Interviewer: The target is thiamine-phosphate synthase from Pseudomonadota: MKSGKKLDLSLYLVLDANLCKTPEGMAETARKAVEGGCTVVQLRAPEWKKKKQLRAAFLLKELLKDTDVLFIVDDHIDIALLSGADGVHVGQEDIDPKYVRQFLGPDAVIGLSVGSIKELNTIGPDVDYIGIGPVFSTKTKVDAGAAVGLGLLEYISKEAGLPNVAIGGINQSNAADCIRHGADGVAVVSAICGAEDPKAAAAAIKKAVNDALSI

The starting binder is: MLIDLDEIEGFELEDPNEEFLEDIASATMEEFHRMKKTALSIAKELKKELGRIPTYEEFAEKFKEANSGFKLSRLFIKVMWLFGITADQYGMPV

This is the structural model for those sequences.
Amino acid sequence: MKSGKKLDLSLYLVLDANLCKTPEGMAETARKAVEGGCTVVQLRAPEWKKKKQLRAAFLLKELLKDTDVLFIVDDHIDIALLSGADGVHVGQEDIDPKYVRQFLGPDAVIGLSVGSIKELNTIGPDVDYIGIGPVFSTKTKVDAGAAVGLGLLEYISKEAGLPNVAIGGINQSNAADCIRHGADGVAVVSAICGAEDPKAAAAAIKKAVNDALSI
Amino acid sequence: MLIDLDEIEGFELEDPNEEFLEDIASATMEEFHRMKKTALSIAKELKKELGRIPTYEEFAEKFKEANSGFKLSRLFIKVMWLFGITADQYGMPV
Repeated sequence: MKSGKKLDLSLYLVLDANLCKTPEGMAETARKAVEGGCTVVQLRAPEWKKKKQLRAAFLLKELLKDTDVLFIVDDHIDIALLSGADGVHVGQEDIDPKYVRQFLGPDAVIGLSVGSIKELNTIGPDVDYIGIGPVFSTKTKVDAGAAVGLGLLEYISKEAGLPNVAIGGINQSNAADCIRHGADGVAVVSAICGAEDPKAAAAAIKKAVNDALSI
Repeated sequence: MLIDLDEIEGFELEDPNEEFLEDIASATMEEFHRMKKTALSIAKELKKELGRIPTYEEFAEKFKEANSGFKLSRLFIKVMWLFGITADQYGMPV
């Protein structure tokens, strides 16, 4: 974990290549979302060639470098190294967190996707936070598993004992439910990336999250 | 404007393979830290000497010599080359 940035998962933006269209579109969406209160920005563009992903990563690094907002790269430790990202988020089928730690060093922030009780056993000492989901049904991620629901979110968040972020089908109307069921924050894709006003969308979700956290 | 990625000859990054993962497993975090510093130093020195961004081959020759105790894959050295030529320009810490 970078020593100068706090791990604040309260509003975690996951950029979507299809909705954002271009590296510049990703940076513009992220800029507006940060103005609205996002605390983490993840670059996720599996359909793009790595040169295009790296272009987006450089734009995002420049945008975020003087802020407290964490810059996370999906999967690709090479992109994370080359862009100076704060860390990486990996799924169960991706590179093992131990290799991410080995390659990026002691300060890297490493997230792991956990979508079942069995997957709790994959959380090793190199994992700094987990993403729990998909909590609700979503069409944003092509290979997303079946929705796990709020009950399993609550169970996994308690059993993991790590900072966590709920993901999958989350928007302004259901974000507070995730917090009330043990999430430390919410990860949002289409509700921000596809919004006509990403700043206003982020602000509304952030308000719902903050209100729920204060109870 | 810093380095235009479209102007870097041979810029293509493959997905990590078993050799790349073996490279990562073969060294400590401290050794990787030194490799990153070495990559920055080599890229900077070559750029000054040549008056241009060094090619992969020019970088790799020097990088392999500096890390002769390791059997490093082409993909790993390519990532270090790209790190060396880009990180200096963006002022990123090692």

Designer: Every structure and binding outcome here is a computational prediction, not an assay result.

Interviewer: The first round is p.Lys36Ala. Binder Lys36, in helix 2, hydrogen-bonds to the backbone of target Phe103. Give me a call: keep, cut, or indifferent?

Designer: Cut; predicted binding worsens sharply. Ala36 makes no lasting contact with the target. A methyl group cannot donate that hydrogen bond, which probably explains the loss.

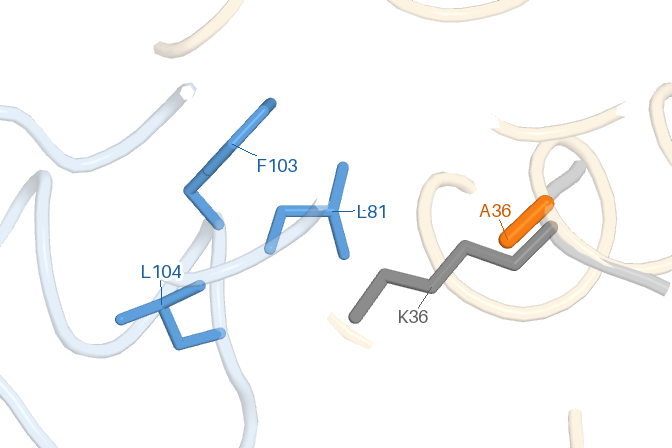
Binder p.Lys36Ala, with the old side chain gray, the new one orange, and target Leu81, Phe103 and Leu104 blue. Only one of the repeated predictions is pictured each time, with dashes for its possible hydrogen bonds; the description keeps to bonds found in a majority of the models.

Interviewer: Binder Thr28, in the loop before helix 2, only grazes target Gln102. Classify p.Thr28Leu: enhancing, neutral, or detrimental?

Designer: Strongly detrimental in the prediction. No reliable bound arrangement emerges, so I cannot describe new contacts. Threonine's hydroxyl may cap the start of the helix by accepting a backbone hydrogen bond, which leucine cannot do.

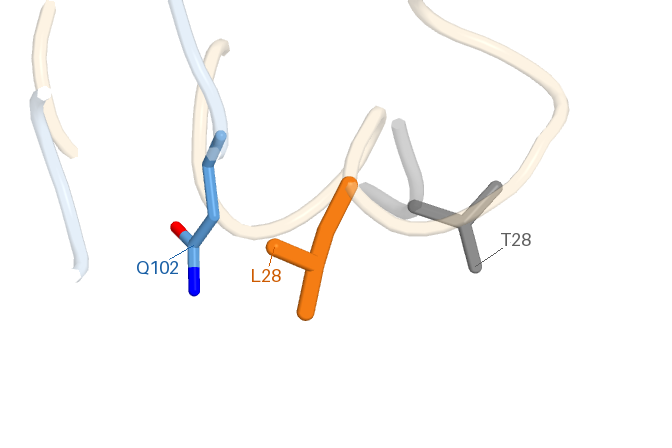
Binder p.Thr28Leu with target Gln102.

Interviewer: Compare p.Thr28Ser, at that same lightly touching position, with the baseline. Which is predicted to bind more tightly?

Designer: The serine variant, which becomes the baseline. Ser28 still only brushes target Gln102. Elsewhere, binder Leu2 meets target Leu59, and binder Thr86 hydrogen-bonds to the backbone of target Leu82. Serine also caps helices well, though the local contacts don't explain its advantage over threonine.

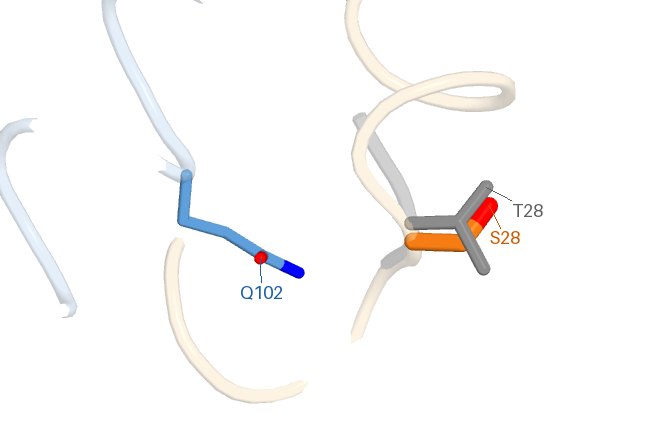
Binder p.Thr28Ser with target Gln102.

Interviewer: In this baseline, binder Ile24 in helix 1 rests against target Tyr99, Gln102 and Phe103. Your call on p.Ile24Thr?

Designer: Cut; modelled binding is far weaker. Thr24 retains target Phe103 and makes a backbone hydrogen bond to Gln102, but loses Tyr99. Binder Met92 also leaves target Ser83. A smaller, polar side chain probably covers this aromatic patch poorly.

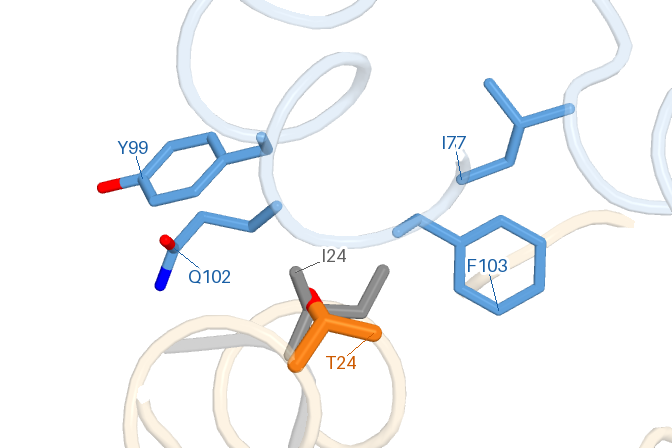
Binder p.Ile24Thr with target Ile77, Tyr99, Gln102 and Phe103.

Interviewer: How would you classify p.Ile24Phe, facing the same patch?

Designer: Strongly detrimental to computed affinity. Phe24 touches target Ile77 and Phe103, giving up Tyr99 and Gln102, and binder Met92 again loses target Ser83. Hydrophobicity alone seems insufficient; the rigid ring may be the wrong size and shape.

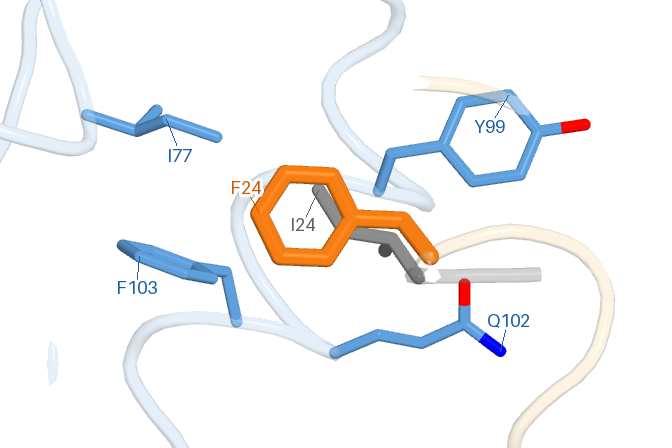
Binder p.Ile24Phe with target Ile77, Tyr99, Gln102 and Phe103.

Interviewer: And between p.Ile24Leu and the baseline, which has the tighter predicted binding?

Designer: Neither; they look about equivalent, so isoleucine stays. Leu24 lies against target Ile77 and Phe103, while binder Phe20, Leu21 and Lys36 lose their packing against target Phe103, Ile95 and Leu81, respectively. Leucine has the same partners as phenylalanine yet fares much better, suggesting that a medium-sized aliphatic shape is what matters.

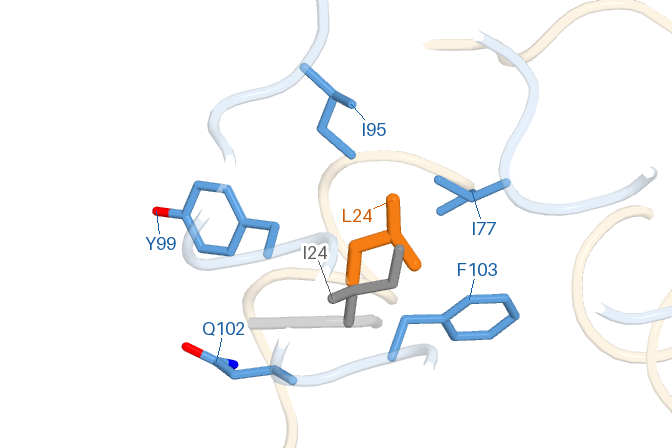
Binder p.Ile24Leu with target Ile77, Ile95, Tyr99, Gln102 and Phe103.

Interviewer: Binder Phe83, in helix 4, leans on target Leu81. Is p.Phe83His a keep, a cut, or indifferent?

Designer: A cut; expected binding worsens. His83 still reaches target Leu81, but binder Leu2 loses target Leu59, and binder Thr86 loses its hydrogen bond to target Leu82. The smaller, more polar ring is probably a poorer partner for a leucine.

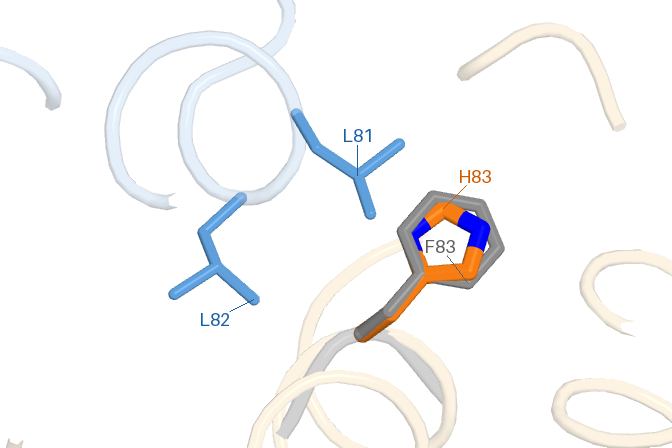
Binder p.Phe83His with target Leu81 and Leu82.

Interviewer: On the same helix, binder Val79 sits against target Asp78. Is p.Val79Tyr enhancing, neutral, or detrimental?

Designer: Detrimental, as modelled. Tyr79 keeps target Asp78 and adds Phe103. Binder Pro16 gains target Ile77 and binder Leu21 gains target Tyr99, while binder Met92 loses target Ser83. Added contacts need not mean a better fit: the bulky ring may shift the surrounding packing.

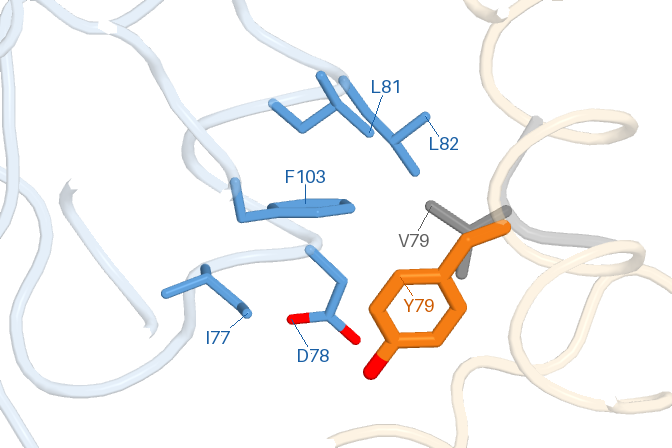
Binder p.Val79Tyr with target Ile77, Asp78, Leu81, Leu82 and Phe103.

Interviewer: In the baseline, binder Lys36 touches target Leu81 as well as bonding to the Phe103 backbone. Which should bind more tightly, p.Lys36Asp or the baseline?

Designer: The baseline, by a wide predicted margin. Asp36 only skims target Leu81, and the bond to Phe103 is gone, as is binder Thr86's bond to target Leu82. Target Phe103 lies near a helix's C-terminal end, where exposed carbonyls probably welcome a positive charge and repel a negative one.

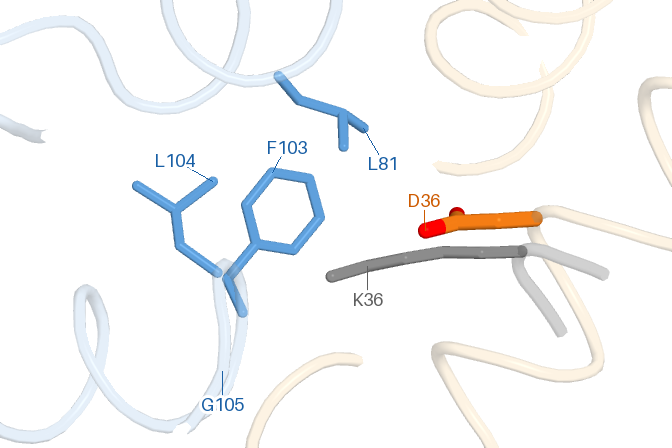
Binder p.Lys36Asp with target Leu81, Phe103, Leu104 and Gly105.

Interviewer: Binder Met80, in helix 4, presses against target Phe103. What is the call on p.Met80Gln?

Designer: Cut; computed binding weakens. Gln80 has only glancing contact with target Leu81 and Phe103. Glutamine is similar in length, but its amide prefers water and likely suits the aromatic ring less than methionine's thioether does.

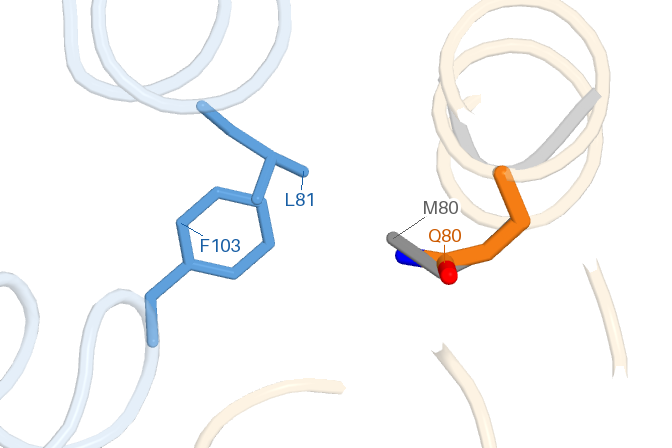
Binder p.Met80Gln with target Leu81 and Phe103.

Interviewer: This round returns to binder Lys36, with its contacts to target Leu81 and Phe103. Classify p.Lys36Thr.

Designer: Detrimental to predicted affinity. Thr36 has no persistent target contact. Binder Glu14 gains a backbone hydrogen bond to target Lys50, but binder Leu2, Thr86 and Met92 lose their links to target Phe58, Leu82 and Ser83, respectively. Threonine can donate a hydrogen bond, but like alanine and aspartate it presumably lacks the reach.

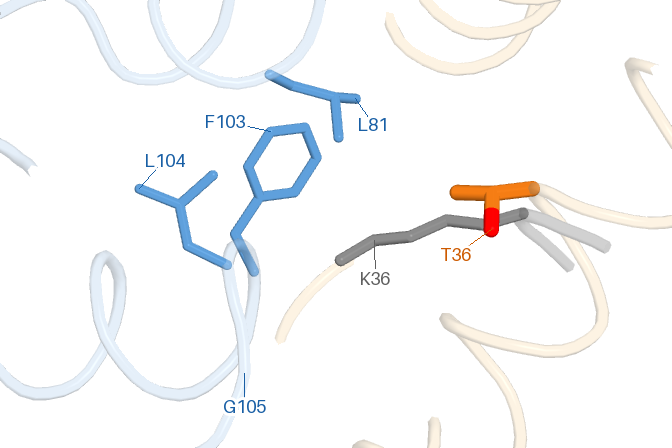
Binder p.Lys36Thr with target Leu81, Phe103, Leu104 and Gly105.

Interviewer: Binder Met29, in helix 2, lies across target Arg101, Gly105 and Pro106. How does p.Met29His compare with the baseline?

Designer: The baseline is expected to bind more tightly. His29 keeps target Gly105 and Pro106 but loses Arg101. Binder Phe76 also parts from target Phe103, and binder Met92 from target Ser83. Flexible methionine may follow this helix-to-loop corner better than a ring can.

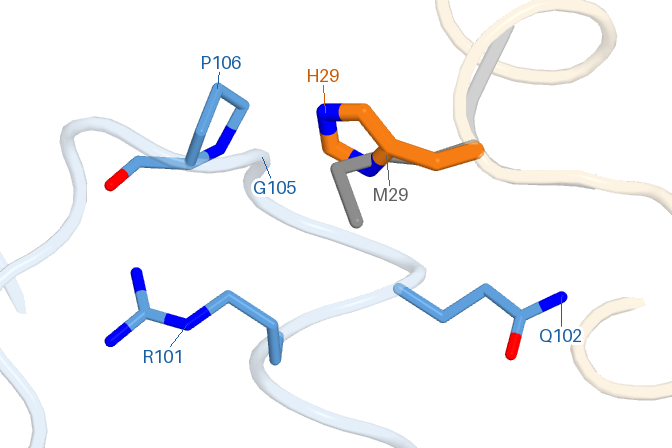
Binder p.Met29His with target Arg101, Gln102, Gly105 and Pro106.

Interviewer: Binder Leu21, in helix 1, contacts target Ile95. Keep, cut, or indifferent on p.Leu21Ala?

Designer: Indifferent; predicted binding is roughly flat, and leucine stays. Ala21 has no stable target partner. Binder Ile24 picks up target Ile77, while binder Asp15 loses its salt bridge to target Lys50 and binder Phe20 loses target Phe103. The leucine's contact may be peripheral, or repacking may offset its loss.

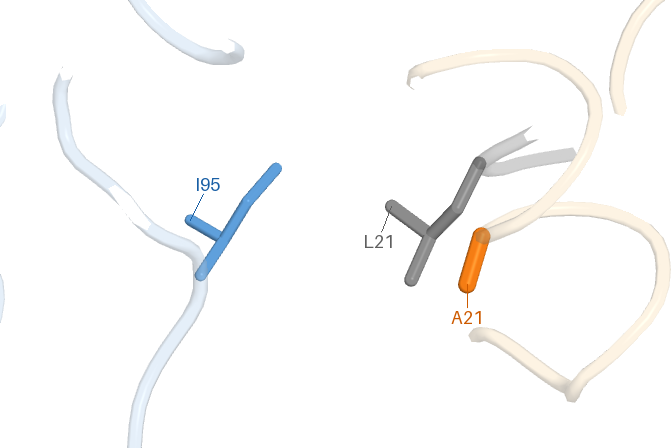
Binder p.Leu21Ala with target Ile95.

Interviewer: Binder Glu14, in a loop, just brushes target Lys50 and Asp78. Which class does p.Glu14Gly fall into?

Designer: Detrimental, by prediction, even though Gly14 makes a backbone hydrogen bond to target Lys50. The contacts don't account for that. Glycine may make the loop costlier to order, or the lost negative charge may matter near the target's lysine.

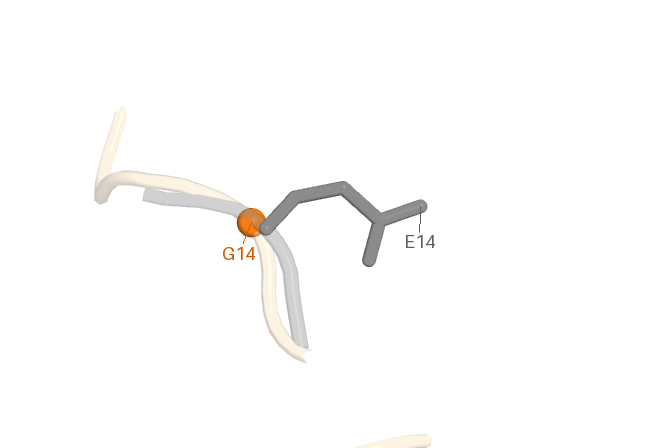
Binder p.Glu14Gly, with no target residue close enough to be drawn.

Interviewer: Back to binder Phe83, against target Leu81. Which is modelled to bind more tightly, p.Phe83Leu or the baseline?

Designer: The baseline. Leu83 still meets target Leu81, and binder Glu14 gains a backbone hydrogen bond to target Lys50. As with histidine, though, binder Leu2 and Thr86 lose their links to target Leu59 and Leu82. Together, these substitutions suggest that the position needs both phenylalanine's breadth and its nonpolar character.

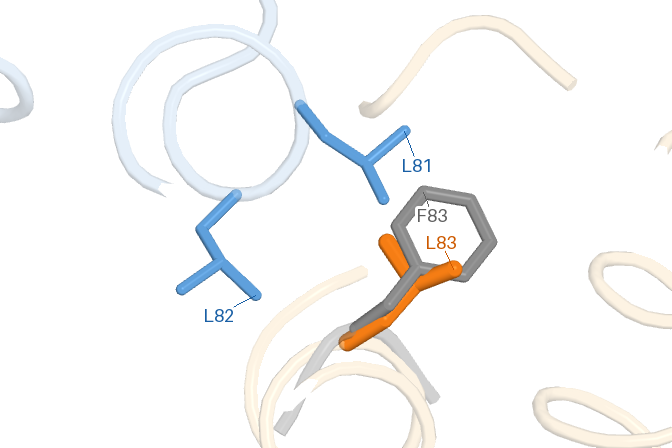
Binder p.Phe83Leu with target Leu81 and Leu82.

Interviewer: Binder Phe32, in helix 2, rests on target Gln102. Give me a call on p.Phe32Ser.

Designer: Indifferent; computed binding is about level, so the baseline stands. Ser32 hydrogen-bonds to the backbone of target Gln102. That polar contact may compensate for the lost packing, and the ring appears dispensable.

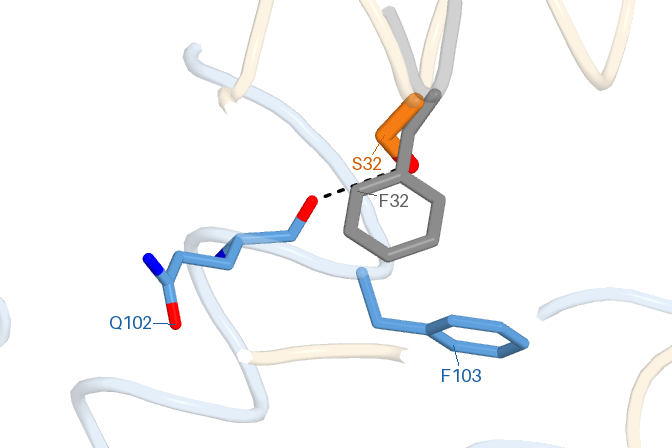
Binder p.Phe32Ser with target Gln102 and Phe103.

Interviewer: Classify p.Phe32Ile, replacing that same ring beside target Gln102: enhancing, neutral, or detrimental?

Designer: Enhancing for predicted affinity, and it becomes the baseline. Ile32 still sits against target Gln102. Binder Glu14 gains a backbone hydrogen bond to target Lys50, and binder Leu21 reaches target Tyr99. Isoleucine may preserve nonpolar packing that serine lacks while letting the binder settle more easily than phenylalanine does.

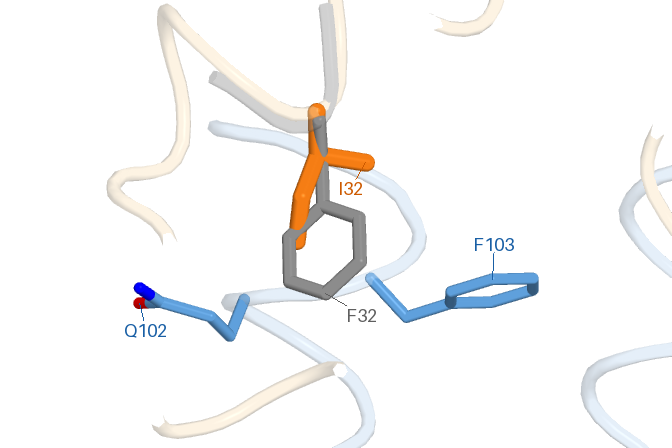
Binder p.Phe32Ile with target Gln102 and Phe103.

Interviewer: Which design ranks best overall?

Designer: The one carrying p.Thr28Ser/p.Phe32Ile. It is predicted to bind far better than the start, and its interface is modelled with confidence.

Its sequence is: MLIDLDEIEGFELEDPNEEFLEDIASASMEEIHRMKKTALSIAKELKKELGRIPTYEEFAEKFKEANSGFKLSRLFIKVMWLFGITADQYGMPV

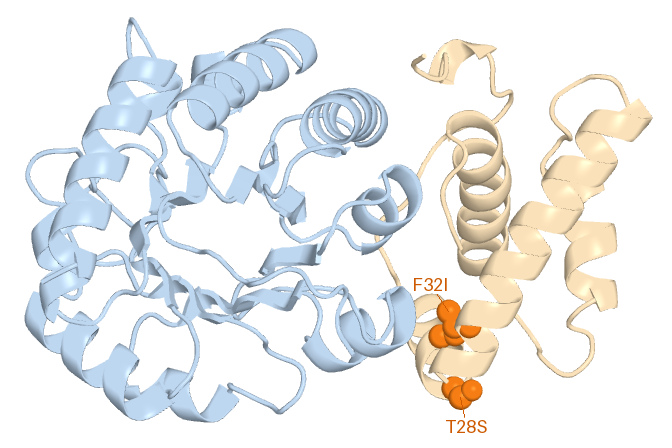
The whole final complex, with the target pale blue, the binder pale orange, and the side chains of binder Ser28 and Ile32 as orange spheres.

Interviewer: What does this target want from a binder?

Designer: The predictions favor well-fitted nonpolar cover around target Leu81, Tyr99, Gln102 and Phe103, plus a long, positive side chain, binder Lys36, reaching the target's Phe103 backbone. On the binder, they prefer isoleucine or leucine at 24, flexible methionines at 29 and 80, isoleucine at 32, compact valine at 79 and phenylalanine at 83. Serine does best of the residues compared at 28, perhaps as a helix cap, while 21 tolerates alanine.

The modelled interface also extends to another target helix. Binder Leu5 and Phe11 cover target Lys51 and Leu54, and binder Thr86 and Tyr90 meet target Phe58. Binder Asp6 forms salt bridges with target Lys51 and Arg55, as binder Asp15 does with target Lys50. No substitution tests those binder positions, so their importance is less certain.

The predictions argue against shortening binder Lys36 or reversing its charge. Elsewhere on the binder, they disfavor polar replacements at 24, 29, 80 and 83, aromatic bulk at 24 and 79, leucine at 28 or 83, and glycine at 14. They favor side chains whose size and chemistry suit the site over ones that simply touch more of it.